# Designing a minibinder for an AraC family regulator

A β-strand edge poses a double chemical problem: its backbone needs hydrogen-bond partners, while the oily side chains on either face need cover. Here a 70-residue minibinder meets such an edge in an AraC family transcriptional regulator from Bacteroidaceae, possibly a single domain of the protein. Every structure and binding effect below comes from computational prediction, with nothing measured.

Target sequence: MNYARHFFLNHTLVHIYKGELFLRNQCGESLVIKSGDTAFVGRDSHLQLYYEKDMDDTCLMLFLELPLPFLCEFYHTFNENSLDTHSDALSVLHLLPLRPEIESLFQSLIPYIKSEEEISDRILQLKRLEGAYLLLNINKQYAAILFDFIGKCRLNIYDLLKPQTTDKIIWKKF

Starting binder: MSLRGLIVMLFEPDDDGDLFVVVVEPDDDGKPMLILEIYDKDGTLIKTFSRHRNDPGRSVFQKIIDILDD

Predicted starting complex, target first:
Amino acid sequence: MNYARHFFLNHTLVHIYKGELFLRNQCGESLVIKSGDTAFVGRDSHLQLYYEKDMDDTCLMLFLELPLPFLCEFYHTFNENSLDTHSDALSVLHLLPLRPEIESLFQSLIPYIKSEEEISDRILQLKRLEGAYLLLNINKQYAAILFDFIGKCRLNIYDLLKPQTTDKIIWKKF
Amino acid sequence: MSLRGLIVMLFEPDDDGDLFVVVVEPDDDGKPMLILEIYDKDGTLIKTFSRHRNDPGRSVFQKIIDILDD
């Protein structure tokens, strides 16, 4: 059985354009995703990406990352009482239902994948917003996964000093 | 300044049981970079190459384009 290892530092939407793939986390949860499927993977996840010989030989996929700075801005567009973020028991590996609006998002990304020019930050932010809203429309409880950092931003200086972000939200609340 | 949140992966096993994984992500200058990773049948990463899109990795990038064009 052939596989690769990938660390999902950020909450990520994983879309399959061609082929099939197995995702397996360290807790033993697994998911099969195939052409047209989209998975939602929670941040800080170590996954094995499995490929089995009795499936299509080629698998092409796209990761649309939803990083914490983006999610922080996104969170502040909601009223504090409009989101249900109380559940910490949700899995971090979810197969999304097949929806035309999800397919449309990932089809719209194809020109940017093919382009020699980098996607602009503004366009990327719009795609991230679309992906995040699609998640919340599918299941309101996905807010608990997407915004897991809000209820856990305590006085932990080491979390604020992670290599990719130095925002000190906790120090402001103190 | 641009941070790419799009990572494209192409998984392609060969006849010898190795797994070729092509990762497309921006380099420090924001240009697309192809990262070729080779895993053995036990899932151990045995080789990594990185190349700009304009270099010898063009045939692999064209394969990605061909798949997306159907």
């Amino acid at each position: 059985m052939n596989y690769a290892r990938h660390f999902f530092l950020n909450h990520t939407l994983v879309h399959i354009y061609k082929g099939e793939l197995f995702l397996r986390n360290q807790c033993g949860e697994s998911l099969v995703i195939k052409s047209g499927d989209t998975a939602f993977v929670g941040r800080d996840s170590h996954l094995q990406l499995y490929y089995e010989k009795d499936m299509d030989d080629t698998c092409l996929m796209l990761f649309l990352e939803l990083p914490l700075p983006f999610l922080c801005e996104f969170y502040h567009t909601f009223n504090e009482n409009s989101l249900d973020t109380h559940s910490d028991a949700l899995s971090v590996l979810h197969l999304l239902p097949l929806r035309p609006e999800i397919e449309s998002l990932f089809q719209s990304l194809i020109p940017y994948i093919k382009s020699e020019e980098e996607i602009s930050d503004r366009i990327l932010q719009l795609k991230r917003l679309e992906g995040a809203y699609l998640l919340l429309n599918i299941n309101k409880q996905y807010a608990a996964i997407l915004f897991d950092f809000i209820g856990k931003c305590r006085l932990n200086i080491y979390d604020l000093l992670k290599p990719q972000t130095t925002d000190k939200i906790i120090w402001k609340k103190f | 300044m641009s941070l790419r949140g799009l990572i494209v992966m192409l998984f392609e096993p060969d006849d010898d049981g190795d797994l070729f994984v092509v990762v497309v992500e921006p380099d420090d200058d924001g240009k697309p970079m192809l990262i070729l990773e080779i895993y053995d049948k036990d899932g151990t990463l045995i080789k990594t190459f990185s190349r700009h899109r304009n270099d010898p990795g063009r045939s692999v990038f064209q394969k990605i384009i061909d798949i997306l064009d159907d």

In the starting model, the binder's first strand and the loop before it pair with target Cys59, Met61, Phe63 and Glu65. The binder's helix lies against target Leu60, Ile110, Ile113 and Lys114. Each trial starts from the best design so far, and all substitutions are in the binder.

## The binder's sheet and the target's N-terminus

Trial 1. Does changing tyrosine 39 to tryptophan damage predicted binding?

Result: It doesn't; binding is predicted to improve, and Trp39 is carried forward. On the binder's third strand, Tyr39 packs against target Ala4, whereas Trp39 also reaches Arg5. The broader ring plausibly covers this stretch better. Elsewhere, binder Glu12 gains a hydrogen bond to target Thr58, and binder Pro26 meets target Glu118.

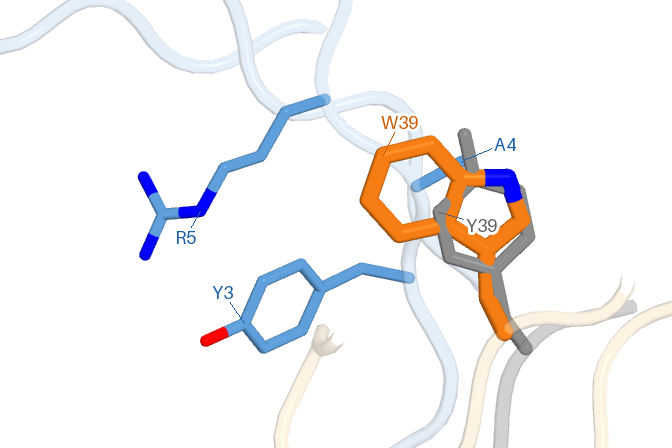
Tyrosine 39 (gray) to tryptophan (orange), with target Tyr3, Ala4 and Arg5 in blue. These views use one predicted model apiece and draw its polar contacts as dashes; the text counts only contacts that most of the models share.

Trial 2. If we change isoleucine 7 to histidine, do we lose predicted affinity?

Result: Yes, it falls, so Ile7 stays. Both first-strand residues pack against target Phe63 and hydrogen-bond to its backbone. His7 also touches target Glu65, while binder Arg53 loses a hydrogen bond to target Ser115. A polar ring may suit Phe63 less well than a hydrocarbon does.

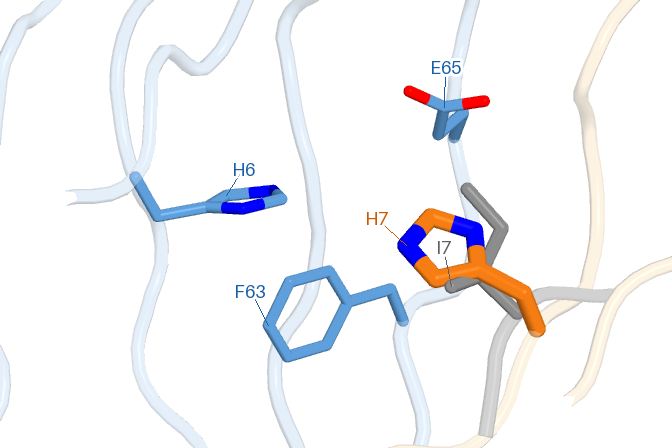
Isoleucine 7 to histidine, beside target His6, Phe63 and Glu65.

Trial 3. What is the predicted outcome of changing lysine 41 to phenylalanine?

Result: A large reduction, so Lys41 stays. This loop lysine only grazes target Met1 and Asn2. Phe41 packs against target Asn2, Tyr3, Ala4 and Tyr51, but the binder shifts: its Gly17 loses a hydrogen bond to target Asn2, and its Leu19 leaves Asn2 and Tyr3. The ring seems to displace existing contacts.

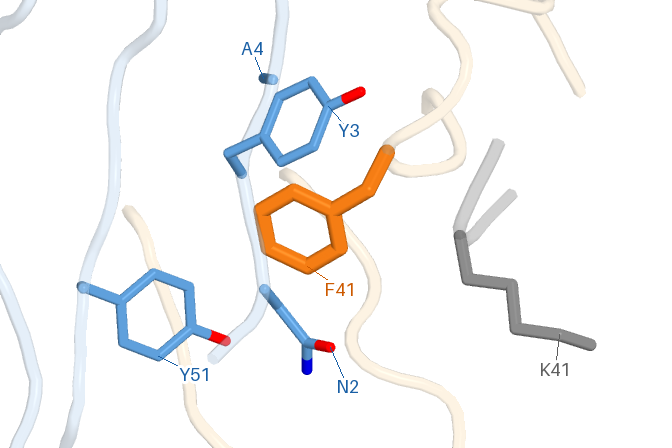
Lysine 41 to phenylalanine near target Asn2, Tyr3, Ala4 and Tyr51, with the old binder overlaid on the new pose.

Trial 4. Compared with the best design so far, does changing valine 21 to glycine improve predicted binding?

Result: No, it declines sharply, and Val21 stays. This second-strand valine scarcely reaches target Ala4, and Gly21 only brushes target Trp171. The binder moves, breaking contacts from its Pro13, Trp39 and Asp42 to target Asp57, Ala4 and Tyr3, respectively. Valine favors strands and glycine is flexible, so the substitution may loosen the binder's own sheet.

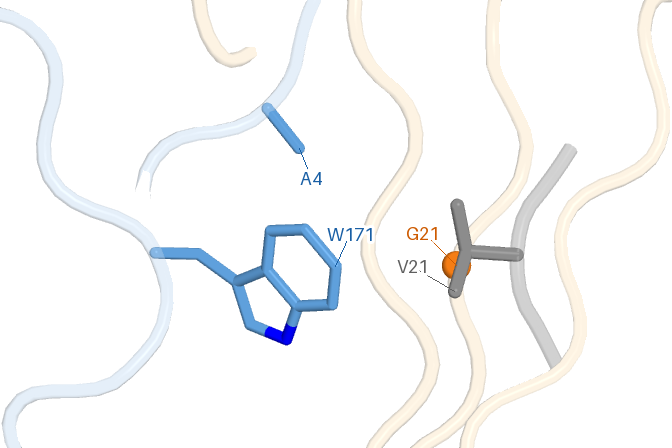
Valine 21 to glycine, with target Ala4 and Trp171.

## The binder's N-terminal loop

Trial 5. Does changing leucine 3 to valine harm predicted binding?

Result: It doesn't; computed binding is stable, and Leu3 remains. Either side chain merely skims target Arg128, so shortening it probably sacrifices little.

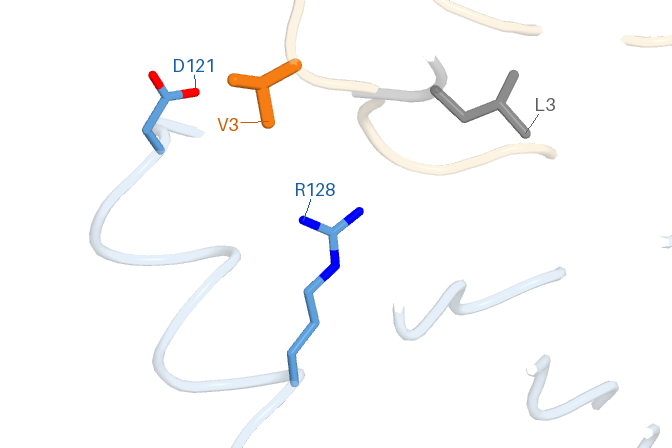
Leucine 3 to valine near target Asp121 and Arg128, with the old binder overlaid on the new pose.

Trial 6. Does changing leucine 3 to methionine cost predicted affinity?

Result: No, it holds about level, and Leu3 again remains. Flexible Met3 brushes target Pro67 and Phe70 as well as Arg128, while binder Pro26 leaves target Glu118. Such glancing contacts appear to matter little.

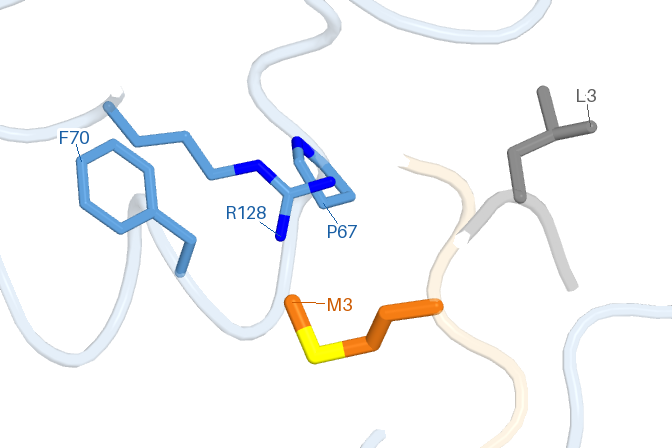
Leucine 3 to methionine near target Pro67, Phe70 and Arg128, with the old binder overlaid on the new pose.

## The paired strand and the helix

Trial 7. What is the predicted outcome of changing glutamate 12 to lysine and isoleucine 64 to valine?

Result: A large reduction, and neither is kept. On the first strand, Glu12 packs against and hydrogen-bonds to target Thr58. Lys12 instead packs against target Tyr51 and makes a backbone hydrogen bond with Asp57. In the helix, Val64 keeps isoleucine's contact with target Leu60. Binder Phe11 loses target Leu21, suggesting a disturbed strand, but this trial cannot separate the substitutions.

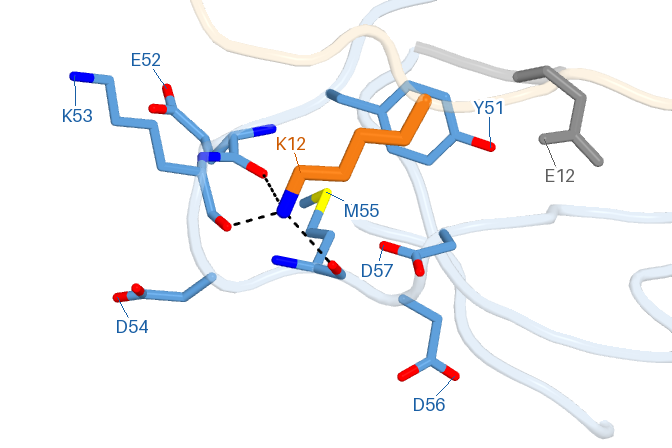
Glutamate 12 to lysine beside target residues Tyr51 through Asp57, with the old binder overlaid on the new pose.

Trial 8. Does changing leucine 6 to valine and isoleucine 67 to tryptophan improve predicted binding?

Result: No, it declines steeply, and both are dropped. The variant has no reliable placement on the target. Beforehand, first-strand Leu6 packs against target Leu62, Leu109 and Ile119, and helical Ile67 against target Lys18 and Leu60. Valine might underfill the first site, or tryptophan crowd the second.

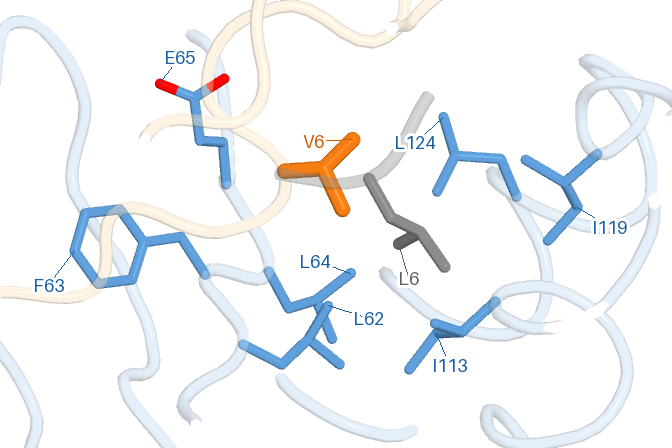
Leucine 6 to valine near target Leu62, Ile113, Ile119 and Leu124, with the variant overlaid on the earlier pose.

Trial 9. Does changing glycine 5 to isoleucine and leucine 68 to methionine damage predicted binding?

Result: It does, severely, and neither is kept. Again the model cannot place the binder with confidence. Loop residue Gly5 lies lightly against target Glu118, Ile119, Leu124 and Arg128, where a branched side chain may not fit. Helical Leu68 nestles among target Tyr17, Leu60, Ile110, Ile113 and Lys114, which methionine may fill less snugly. Either or both could be responsible.

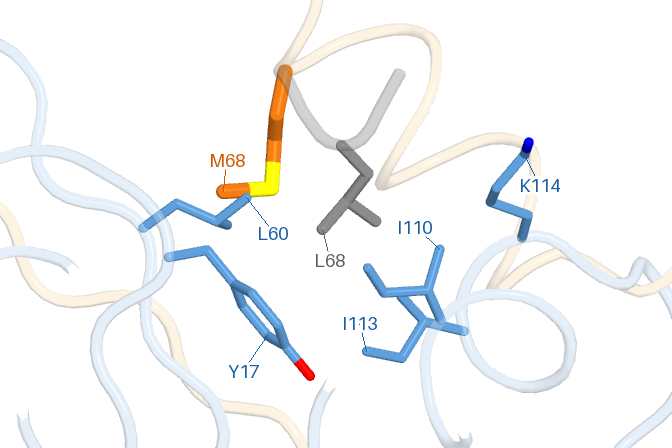
Leucine 68 to methionine among target Tyr17, Leu60, Ile110, Ile113 and Lys114, with the variant overlaid on the earlier pose.

Trial 10. If we change isoleucine 7 to tryptophan, do we lose predicted affinity?

Result: Yes, it falls, and Ile7 stays. Trp7 retains the interactions with target Phe63, packs against His6 and hydrogen-bonds to Glu65. Binder Arg4 also gains a salt bridge to target Glu118. However, binder Met9 loses target His6, and binder Glu12 its hydrogen bond to target Thr58. The bulky ring may intrude on neighboring packing.

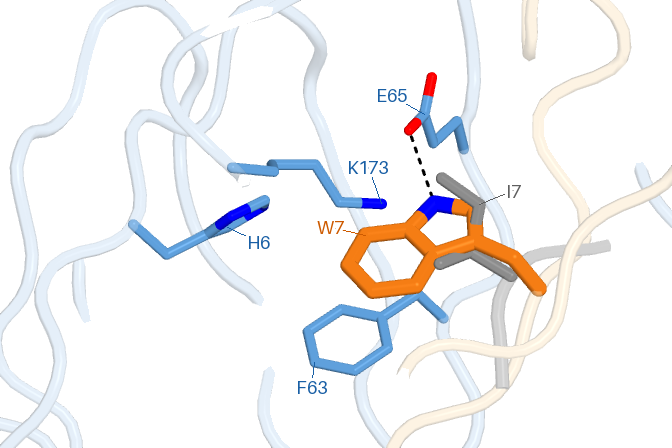
Isoleucine 7 to tryptophan, with target His6, Phe63, Glu65 and Lys173.

Trial 11. What is the predicted outcome of changing leucine 10 to isoleucine?

Result: A large reduction, so Leu10 stays. From the first strand, leucine packs against target Thr58 and Leu60, while isoleucine keeps only Leu60. The two are isomers, so shape is the likely issue: isoleucine branches nearer the backbone.

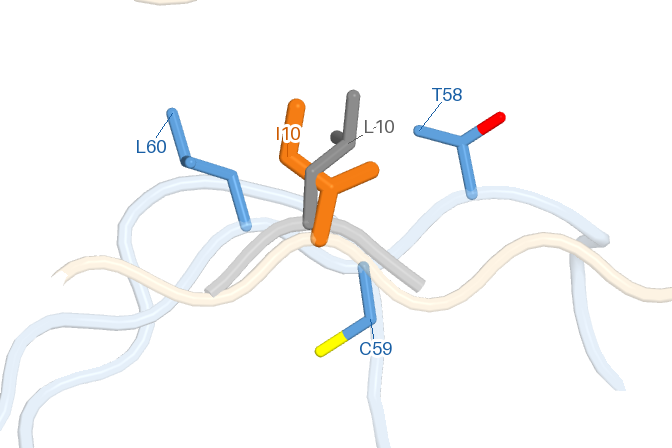
Leucine 10 to isoleucine, beside target Thr58, Cys59 and Leu60.

## Along and beyond the first strand

Trial 12. Does changing methionine 1 to serine improve predicted binding?

Result: Yes, it improves, and Ser1 is carried forward. Neither residue makes lasting contact with the target. Elsewhere, binder Asp18 gains a backbone hydrogen bond to target Asn2, and binder Arg58 a salt bridge to target Glu116. The contacts do not explain how a small, polar terminal residue brings this about.

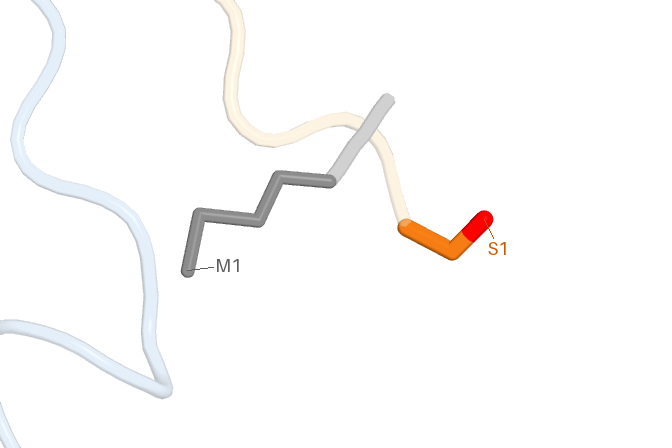
Methionine 1 to serine, with the old binder overlaid on the new pose and no target residue near enough to draw.

Trial 13. Does changing proline 13 to isoleucine and isoleucine 64 to valine harm predicted binding?

Result: It doesn't; computed binding improves, and both are carried forward. Ile13 keeps proline's packing against target Asn2 and Tyr51 but trades Asp56 and Asp57 for Lys53. Val64 still meets target Leu60. Isoleucine generally suits a strand better than proline, though neither substitution is tested alone.

The gain comes despite losing binder Glu12's hydrogen bond and both interactions gained in trial 12. Val64's acceptability here also suggests, without proving, that Lys12 is the problem in trial 7.

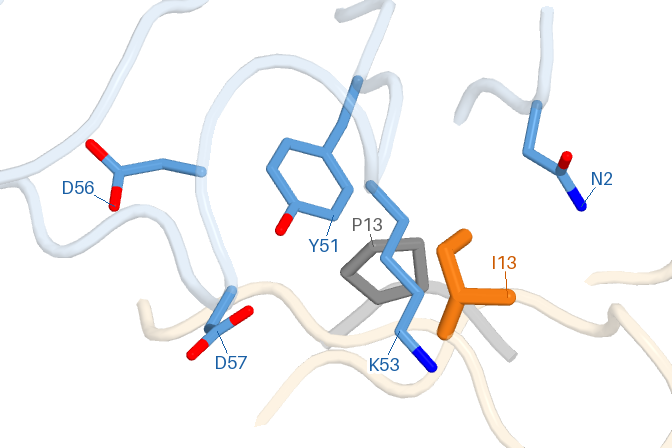
Proline 13 to isoleucine, among target Asn2, Tyr51, Lys53, Asp56 and Asp57.

Trial 14. Does changing isoleucine 7 to threonine cost predicted affinity?

Result: Yes, it falls sharply, and Ile7 stays. Thr7 still packs against target Phe63 and pairs with its backbone. Elsewhere, contacts reshuffle: binder Glu12 regains its hydrogen bond to target Thr58, but binder Leu10 leaves Thr58 and binder Ile13 leaves target Lys53. Threonine keeps the branching but is smaller and polar. Together with histidine and tryptophan, this suggests a preference for a medium-sized hydrocarbon.

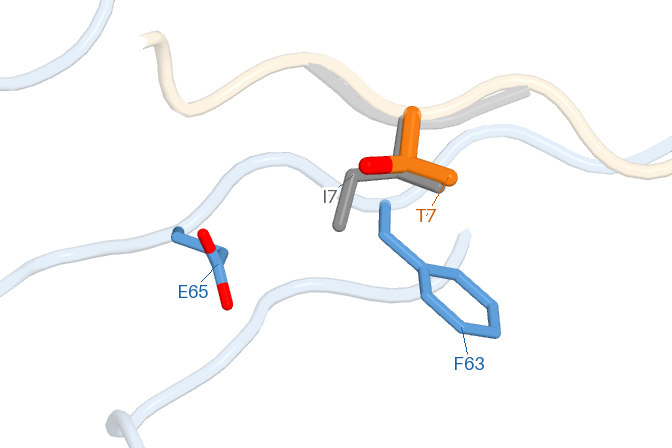
Isoleucine 7 to threonine, beside target Phe63 and Glu65.

Trial 15. What is the predicted outcome of changing arginine 4 to lysine?

Result: No meaningful shift, so Arg4 remains. This loop arginine just grazes target Arg128, and lysine grazes Arg128 and Glu65. Both are positively charged and peripheral, which probably explains the tie.

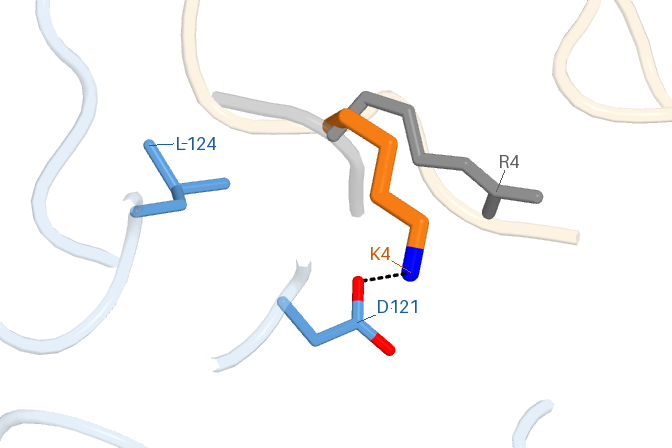
Arginine 4 to lysine, near target Asp121 and Leu124.

## The whole interface

The best design overall comes from trial 13 and carries Ser1, Ile13, Trp39 and Val64. It is predicted to bind far better than the starting binder, with a confidently modelled interface.

Final binder: SSLRGLIVMLFEIDDDGDLFVVVVEPDDDGKPMLILEIWDKDGTLIKTFSRHRNDPGRSVFQKVIDILDD

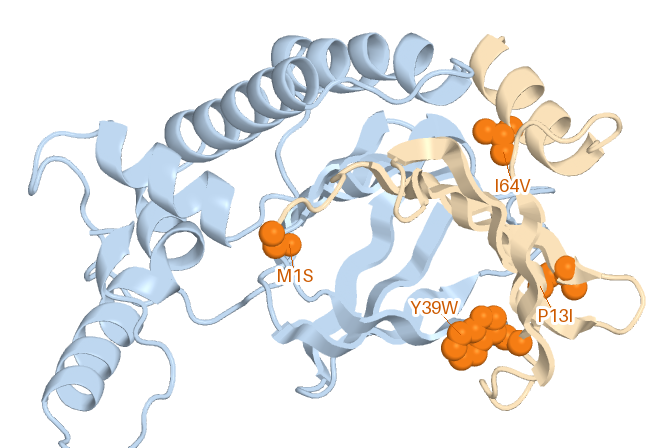
The final complex, with the target pale blue, the binder pale orange and the substituted side chains as orange spheres.

The predictions favor a binder strand that pairs with the target's backbone from Cys59 to Glu65 and presents well-fitted hydrophobic side chains. Binder Ile7 suits target Phe63, and binder Leu10 suits target Thr58 and Leu60. Binder Leu6, Val8, Met9 and Phe11 supply further packing, although none is varied alone. The helix adds aliphatic contacts around target Leu60 through Val64, Ile67 and Leu68, and its Asp69 forms a salt bridge with target Lys114.

Near the target's N-terminus, the predictions favor a broad aromatic at binder position 39 and, alongside Val64, isoleucine at 13. Serine is preferred to methionine at binder position 1, while 3 and 4 tolerate the conservative substitutions tried. They disfavor polar or bulky residues at 7, isoleucine at 10, glycine at 21 and phenylalanine at 41, along with the paired substitutions of trials 7, 8 and 9. Extra contacts alone do not ensure better predicted binding.